# Tuning a helical minibinder against a tRNA adenosine deaminase

The target is a tRNA adenosine deaminase from Actinomycetes, or possibly one domain of that protein. Its site consists mostly of loops, with contributions from helices and a strand. The surface is rich in negatively charged aspartates, with a few nonpolar and aromatic side chains among them.

Target sequence: MVSDGEGVVDFVVVAYREEGRWLVETVPRQLGHDLGKLVDLLRQRPGESGSLAFVSVDEDFFYAVRLIGGELRLLLSDVTAATDWPMARDVVKRLELPLPDDDDPVQPAGDLTIFADLGVDPMALAAICDDLDSYPDEMLMQIAARAGFGPQLDDVLP

The binder is an 83-residue miniprotein that faces this site with two helices.

Starting design: SSIEGIVEKFFEDLERLIERAYDKYEIIIEKAEEAKEEGESEEEVIKLATRAVEKYLLAVKQIIEQTFRKFIAAVKEEIEENN

Modelled complex:
């Protein structure tokens, strides 16, 4: 069920690396509804490998945002979320993809190479998103573990 | 684990995942009810309700397909462990 804005977004976290260390922090859940403001926040984090955000929504899907070298990379774990969720629709529109059809299956959309330079193989990322028995926080933990900031993410998630 | 245990897990997973999919379907049905209460045309209400059911059925199909693939893999692994 779609409800109040903050209640729908489970969490928003931002991660970046400084002096070889990953720093992960929780930010206000309201930012999960505003992709533009989230991108603006990422610009303020001058990390060695850029900065990224994870947004989990209603224990149903996530989207990821990465800003590196002025390049914006986006991934939506479940493209069918765009039929019902404004923030997912914003991601799809920013990716310049058509909105999903009623007969499209649950599948990721966007840049599967989003974290490839961090060791998250695109095929592994697709497999993580494809597992219908996973919740968004479980998917994001697997991504973070492969990218090297699993412990830091675990410390800030409930 | 035995073949019987693997079959039991398969049905337990289907039930749980289909129930999760049903929870999402309820949200879509609420939109059809709202359209009816707001006086939308019969055609529009039918369209919204039909879309809701079709999305649910597609989700269930995908769940069955993936869960069955995991079941087959588990059976193959069990046979290999007993040889």
């Amino acid at each position: 069920m779609v409800s109040d804005g903050e209640g729908v977004v489970d969490f928003v976290v931002v991660a970046y690396r400084e002096e070889g260390r990953w720093l992960v922090e929780t930010v206000p859940r309201q930012l999960g509804h505003d992709l533009g403001k989230l991108v603006d926040l990422l610009r303020q984090r001058p990390g060695e490998s850029g900065s990224l955000a994870f947004v989990s929504v209603d224990e149903d899907f996530f989207y990821a945002v990465r800003l590196i070298g002025g390049e914006l990379r986006l991934l939506l774990s479940d493209v069918t979320a765009a039929t019902d969720w404004p923030m997912a629709r914003d991601v799809v529109k920013r990716l310049e993809l058509p909105l999903p059809d009623d007969d499209d299956p649950v599948q990721p959309a966007g840049d599967l190479t989003i974290f490839a330079d961090l060791g998250v193989d695109p095929m592994a990322l697709a497999a993580i998103c494809d597992d219908l028995d996973s919740y968004p926080d479980e998917m994001l933990m697997q991504i973070a573990a492969r990218a090297g900031f699993g412990p830091q993410l675990d410390d800030v998630l409930p | 684990s035995s073949i019987e245990g693997i079959v039991e897990k398969f049905f337990e997973d289907l039930e749980r995942l289909i129930e999760r999919a049903y929870d999402k379907y309820e949200i879509i049905i609420e939109k059809a009810e709202e359209a009816k209460e707001e006086g939308e045309s019969e055609e529009e209400v039918i369209k919204l309700a039909t879309r809701a059911v079709e999305k649910y059925l597609l989700a269930v199909k995908q769940i069955i397909e993936q869960t069955f693939r995991k079941f087959i893999a588990a059976v193959k692994e069990e046979i290999e462990e007993n040889n």

All structures and outcomes here are computed predictions, and experiments might tell a different story. Each trial makes one or more replacements in the incumbent, the best design so far, and is judged against it.

## 1. What happens when Arg20 becomes leucine?

The replacement is Arg20 to Leu, on the binder's first helix. The arginine hydrogen-bonds to the backbone of target Leu132 and rests against target Tyr135.

Result: The change is predicted to destabilize the complex greatly, and the incumbent stays. No reliable binding arrangement emerges, so the new contacts are unknown. Leucine's side chain cannot donate a hydrogen bond and has less reach, which may explain the loss.

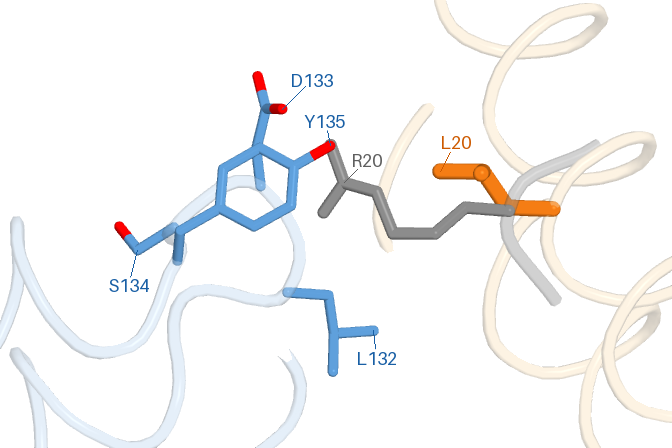
Arg20 to Leu overlaid on the incumbent's pose, with the old side chain gray, the new one orange and target Leu132, Asp133, Ser134 and Tyr135 blue. Each close-up shows one of several predicted models, with close polar atoms joined by dashes; only those that persist from model to model count as bonds in the text.

## 2. How do two arginines fare at the rim?

Ile28 to Arg and Glu30 to Arg both alter the first helix. Ile28 only grazes target Asp84, and Glu30 brushes target Met1.

Result: The pair is predicted to destabilize the complex severely and is dropped. The binder can no longer be placed with confidence. Extra positive charge might seem suited to an acidic site, and the faint original contacts do not explain the outcome.

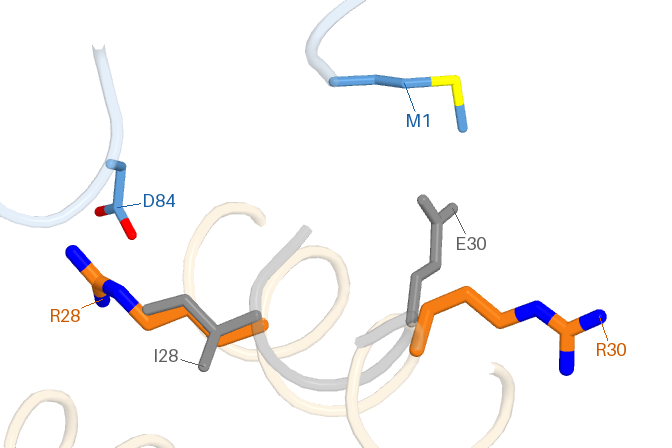
Ile28 to Arg and Glu30 to Arg overlaid on the incumbent's pose, with target Met1 and Asp84.

## 3. Does the charge on Glu54 matter?

Glu54 to Thr removes a negative charge from the binder's second helix. The glutamate sits close to target Asp102, which is also negative.

Result: Predicted stability is about the same, so Glu54 stays. Thr54 lies against target Asp102, but relieving the like-charge pairing brings no clear benefit, perhaps because a flexible glutamate pays little for it.

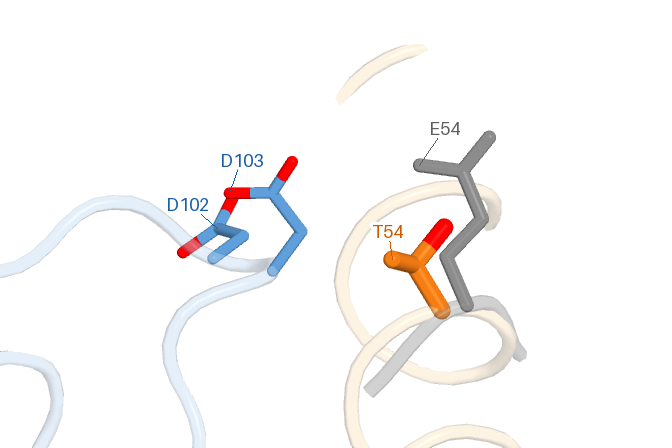
Glu54 to Thr beside target Asp102 and Asp103.

## 4. What does arginine do in place of Leu58?

Leu58 to Arg changes a second-helix residue that nestles against the target loop of Asp103, Asp104 and Pro105.

Result: Arginine is predicted to destabilize the complex sharply, and the incumbent is kept. The variant has no dependable modelled position. Although the loop is acidic, it may favor a compact nonpolar neighbor over a long, charged one that is costly to remove from water.

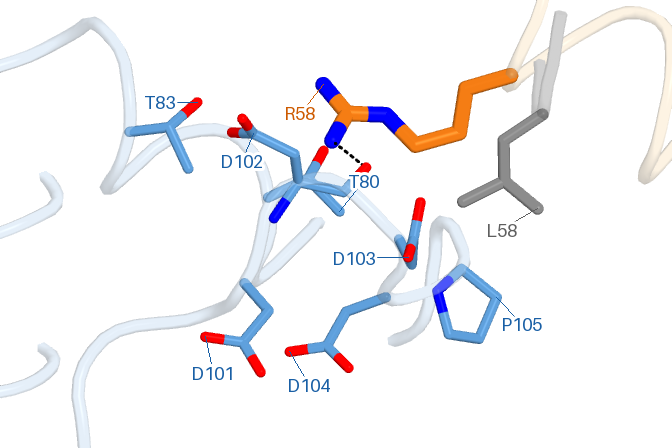
Leu58 to Arg with target Thr80, Thr83 and the stretch from Asp101 to Pro105.

## 5. What follows from changing Ile27 and Lys70 together?

Ile27 to Phe enlarges a first-helix residue with no consistent target contact. Lys70 to Asn shortens and neutralizes a second-helix residue that forms a salt bridge with target Asp131.

Result: Together they are predicted to destabilize the complex greatly, and neither is kept. How this variant would dock is unclear. Losing the salt bridge is a plausible cause, but the bulky ring could also contribute.

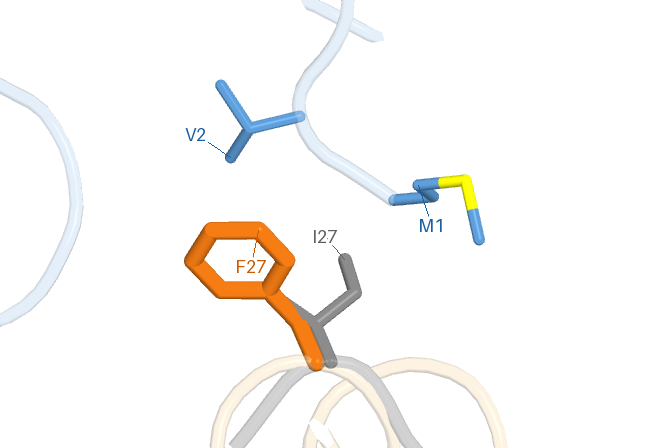
Ile27 to Phe overlaid on the incumbent's pose, with target Met1 and Val2.

## 6. What if Ala59 grows into leucine?

Ala59 to Leu puts a larger nonpolar side chain on the second helix. The alanine makes no lasting contact with the target.

Result: This replacement is predicted to stabilize the complex greatly, and the variant becomes the incumbent. Leu59 reaches target Val106, probably filling space that alanine leaves empty and burying nonpolar surface. That apparently outweighs two losses: the salt bridge from binder Lys55 to target Asp84, and the contact of binder Leu58 with target Asp104.

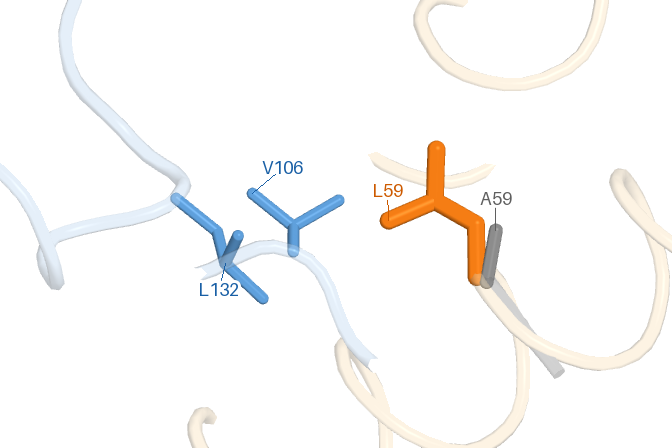
Ala59 to Leu with target Val106 and Leu132.

## 7. How does tyrosine compare with Arg16?

With Leu59 carried forward, the replacement is Arg16 to Tyr. This first-helix arginine forms a salt bridge with target Asp133.

Result: A large destabilization is predicted, so Arg16 remains. The variant finds no convincing docked arrangement. Tyrosine can donate a hydrogen bond but has no positive charge, which suggests that charge pairing with the aspartate matters.

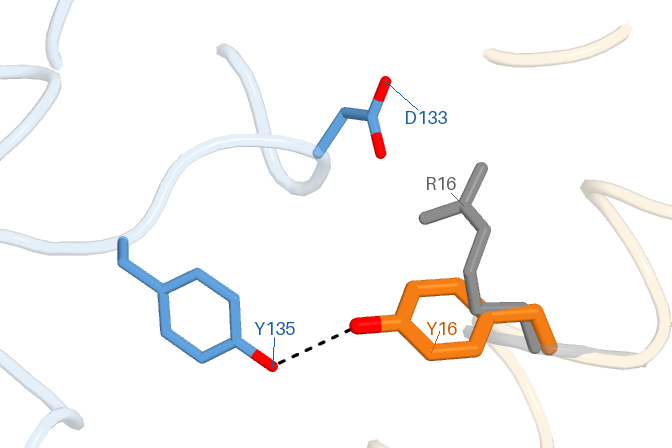
Arg16 to Tyr near target Asp133 and Tyr135.

## 8. What comes of replacing Gln62 and Lys70?

Gln62 to Phe and Lys70 to Thr both lie on the second helix. Gln62 touches target Pro105, Val106 and Leu132 and hydrogen-bonds to the Val106 backbone, while Lys70 pairs with target Asp131.

Result: The combination is predicted to destabilize the complex strongly and is set aside. Its contacts cannot be assigned reliably. Phenylalanine cannot supply the hydrogen bond, nor threonine the salt bridge, and either loss could be responsible.

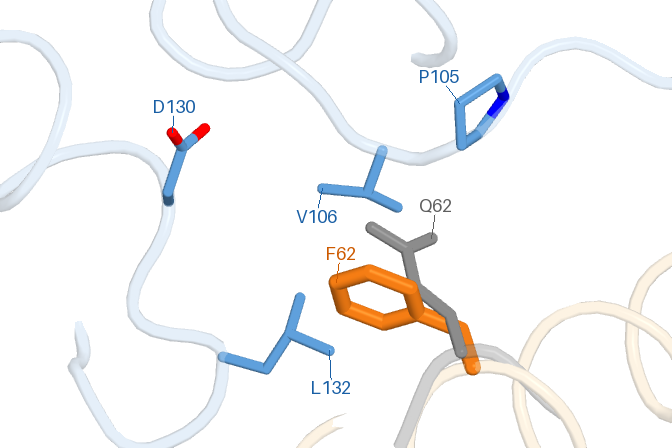
Gln62 to Phe overlaid on the incumbent's pose, with target Pro105, Val106, Asp130 and Leu132.

## 9. Does Thr54 behave differently alongside Leu59?

Glu54 to Thr returns, this time in the binder carrying Leu59. Here the glutamate has no regular partner on the target.

Result: Again the complex is predicted to be about as stable as before, and the incumbent holds. The threonine makes no sustained contact either, which fits the neutral outcome.

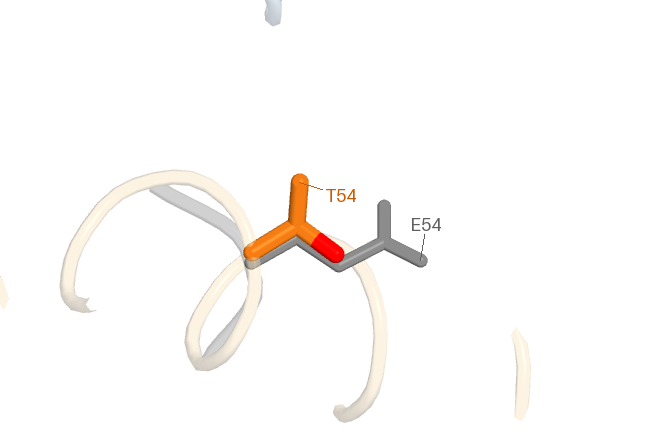
Glu54 to Thr, with no target residue near enough to be drawn.

## 10. What do rings do in place of two glutamines?

Gln62 to Trp comes with Gln66 to His, one turn along the second helix. Gln62 hydrogen-bonds to the backbone of target Val106. Gln66 does the same with target Asp130 and Leu132, and also leans on Leu132.

Result: These replacements are predicted to destabilize the complex severely, so both glutamines stay. No trustworthy structure of the complex emerges. Both rings can form hydrogen bonds, but their rigid shapes probably cannot reproduce the geometry of glutamine's amide. Their separate effects are unknown.

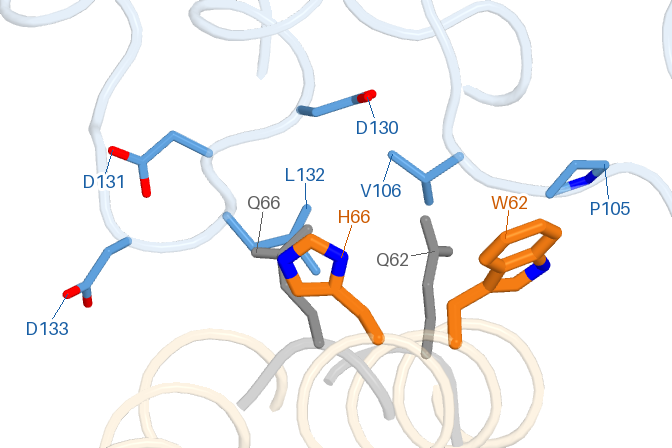
Gln62 to Trp and Gln66 to His with target Pro105, Val106 and Asp130 through Asp133.

## 11. How do tyrosines fare at positions 16 and 55?

Arg16 to Tyr is now paired with Lys55 to Tyr. Arg16 makes its salt bridge with target Asp133, and Lys55, on the second helix, hydrogen-bonds to target Thr83.

Result: The double replacement is predicted to destabilize the complex greatly and is discarded. The binder's placement becomes uncertain. Arg16 to Tyr is very damaging alone and could account for this, so little can be concluded about position 55.

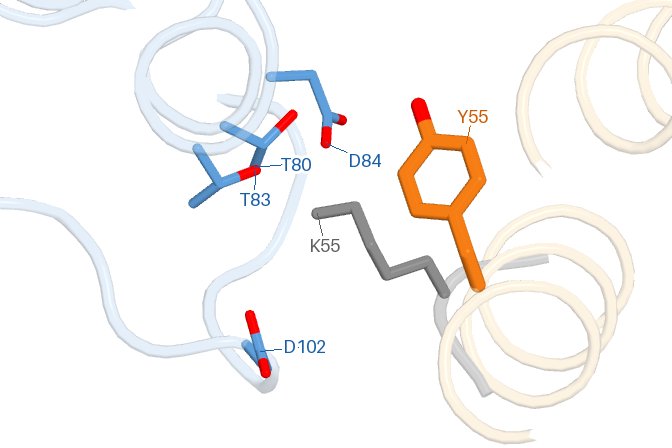
Lys55 to Tyr overlaid on the incumbent's pose, with target Thr80, Thr83, Asp84 and Asp102.

## 12. What happens when Lys31 loses its charge?

Lys31 to Leu alters the first helix. The lysine forms a salt bridge with target Asp84 in the starting design but has no persistent contact in the incumbent.

Result: The prediction shows essentially no change in stability, and Lys31 is retained. Leu31 also fails to engage the target, while binder Lys55 gains a salt bridge with target Asp102. The charge at position 31 appears dispensable.

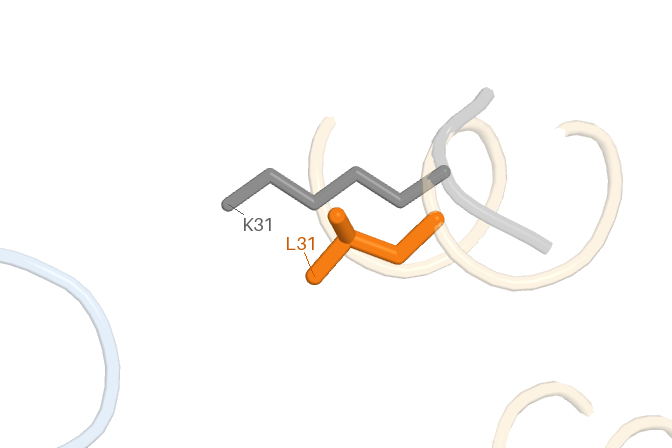
Lys31 to Leu, with no target residue close enough to show.

## 13. What if Arg20 and Gln62 both turn hydrophobic?

The replacements are Arg20 to Trp and Gln62 to Leu. In the incumbent, Arg20 hydrogen-bonds to the backbone of target Leu132 and Ser134 and lies against Tyr135. Gln62 sits among target Pro105, Val106 and Leu132, bonded to the Val106 backbone.

Result: The pair is predicted to destabilize the complex sharply, leaving the incumbent in place. No clear binding mode is found. Nonpolar bulk seems a poor substitute for these backbone hydrogen bonds, though the blame cannot be divided.

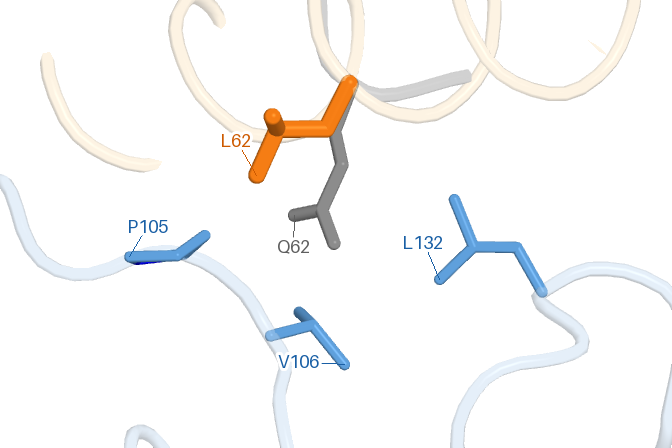
Gln62 to Leu overlaid on the incumbent's pose, with target Pro105, Val106 and Leu132.

## 14. How do shorter side chains fare at positions 54 and 58?

Glu54 to Thr is combined with Leu58 to Val on the next turn of the second helix. Glu54 has no consistent target contact, and Leu58 touches target Asp103.

Result: The combination is predicted to stabilize the complex, and both replacements enter the new incumbent. Thr54 meets target Asp102 and Asp103, and Val58 keeps the Asp103 contact.

Elsewhere, binder Ile27 now touches target Trp85, and binder Lys31 and Lys55 hydrogen-bond to the backbones of target Asp84 and Thr80, respectively. Binder Arg51 loses a salt bridge with target Asp84. The shorter side chains may let the helices settle more snugly. Since Thr54 alone is neutral in trial 9, the gain seems to need Val58, either by itself or together with Thr54.

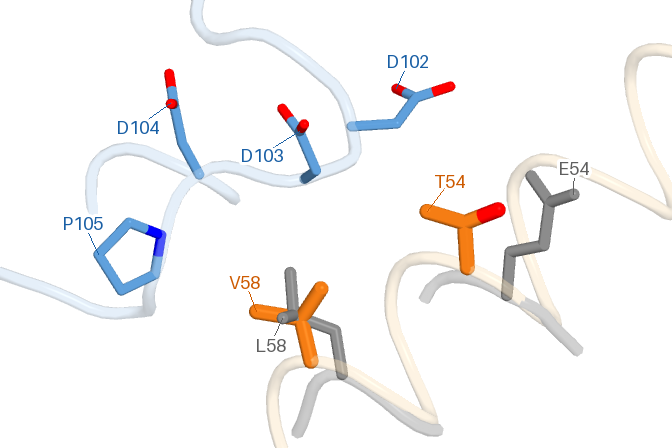
Leu58 to Val and Glu54 to Thr with target Asp102, Asp103, Asp104 and Pro105.

## 15. What does histidine do at position 31?

Lys31 to His is made in the binder carrying Thr54, Val58 and Leu59. The lysine now hydrogen-bonds to the backbone of target Asp84.

Result: Histidine is predicted neither to stabilize nor to destabilize the complex appreciably, and it is not adopted. His31 has no lasting target contact, and binder Ile27 loses touch with target Trp85. Both lost interactions therefore seem to contribute little.

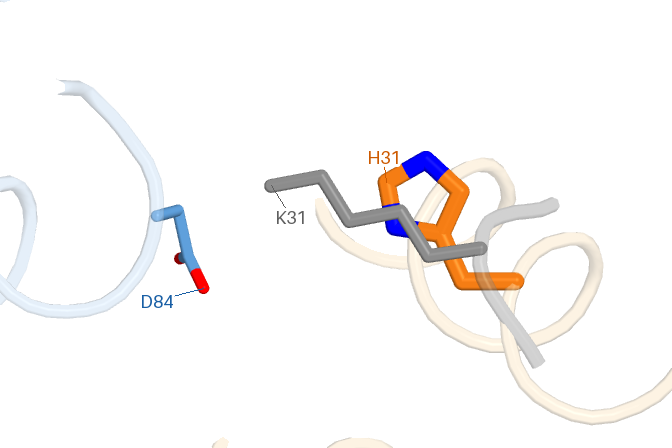
Lys31 to His near target Asp84.

## 16. How does valine compare with Gln62?

Gln62 to Val changes this position on its own. The glutamine rests on target Pro105 and Val106 and hydrogen-bonds to the Val106 backbone.

Result: Valine is predicted to destabilize the complex greatly, so Gln62 stays. Val62 touches target Leu132 instead. Binder Arg51 regains its salt bridge with target Asp84, and binder Asp13 is no longer near the like charge of target Asp133, but these shifts do not compensate. Glutamine's reach and amide probably matter, consistent with the poor showing of the pairs containing Phe62, Trp62 or Leu62.

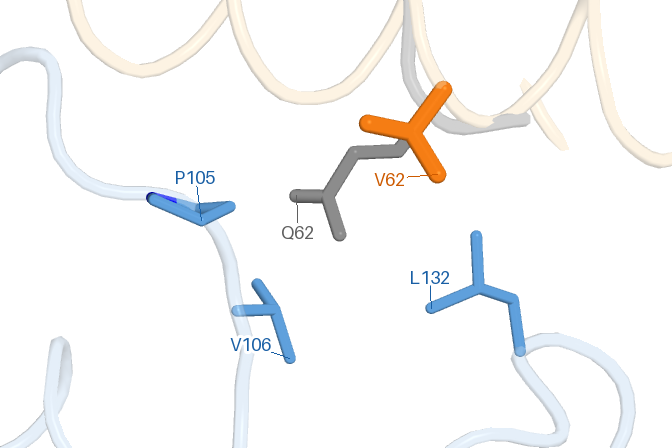
Gln62 to Val with target Pro105, Val106 and Leu132.

## 17. What happens when Ile27 becomes arginine?

Ile27 to Arg adds a positive charge to the first helix, where the isoleucine lies against target Trp85.

Result: Predicted stability hardly moves, and the incumbent stands. Arg27 keeps the Trp85 contact and hydrogen-bonds to the backbone of target Asp84, while binder Lys31 loses its bond to that backbone. One interaction may simply be traded for another.

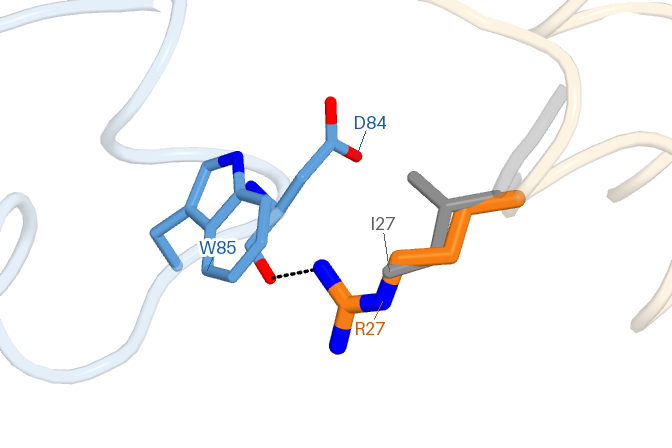
Ile27 to Arg with target Asp84 and Trp85.

## The best design and what the target wants

The best design is the one from trial 14, carrying Glu54 to Thr, Leu58 to Val and Ala59 to Leu. It is predicted to form a far more stable complex than the starting design, and its interface is modelled with confidence.

Final design: SSIEGIVEKFFEDLERLIERAYDKYEIIIEKAEEAKEEGESEEEVIKLATRAVTKYLVLVKQIIEQTFRKFIAAVKEEIEENN

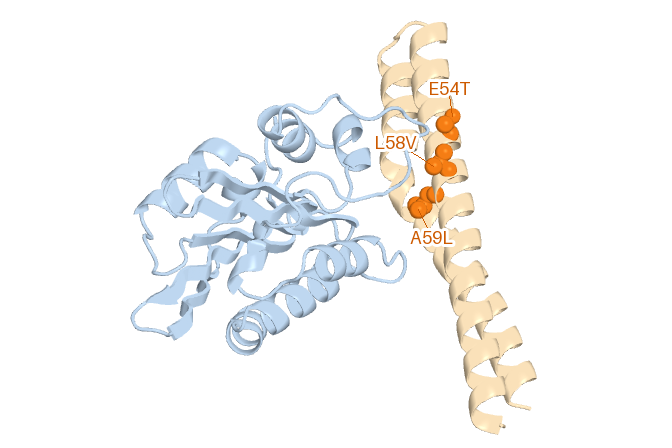
The whole final complex, with the target pale blue, the binder pale orange and the side chains that differ from the start as orange spheres.

The predictions favor long polar side chains that meet specific partners on the target's loops. Single replacements make the best case for binder Arg16, which pairs with target Asp133, and for Arg20 and Gln62, which hydrogen-bond to the target backbone, the former at Leu132 and Ser134 and the latter at Val106. Binder Gln66 and Lys70 engage target Asp130 through Leu132 and also look worth keeping, although the evidence comes only from paired replacements.

On the second helix, the predictions favor nonpolar side chains of well-matched size. Leucine at position 59 reaches target Val106 and Leu132 in the final design, while valine at 58, accompanied by threonine at 54, suits the target loop around Asp103. On the first helix, position 31 tolerates leucine or histidine and position 27 tolerates arginine, all without predicted gain.

The predictions argue against trading the polar anchors for aromatic or aliphatic side chains, and against adding arginine merely because the site is acidic. They favor a binder that keeps its backbone hydrogen bonds and key salt bridges while fitting closely against the target's small nonpolar patch.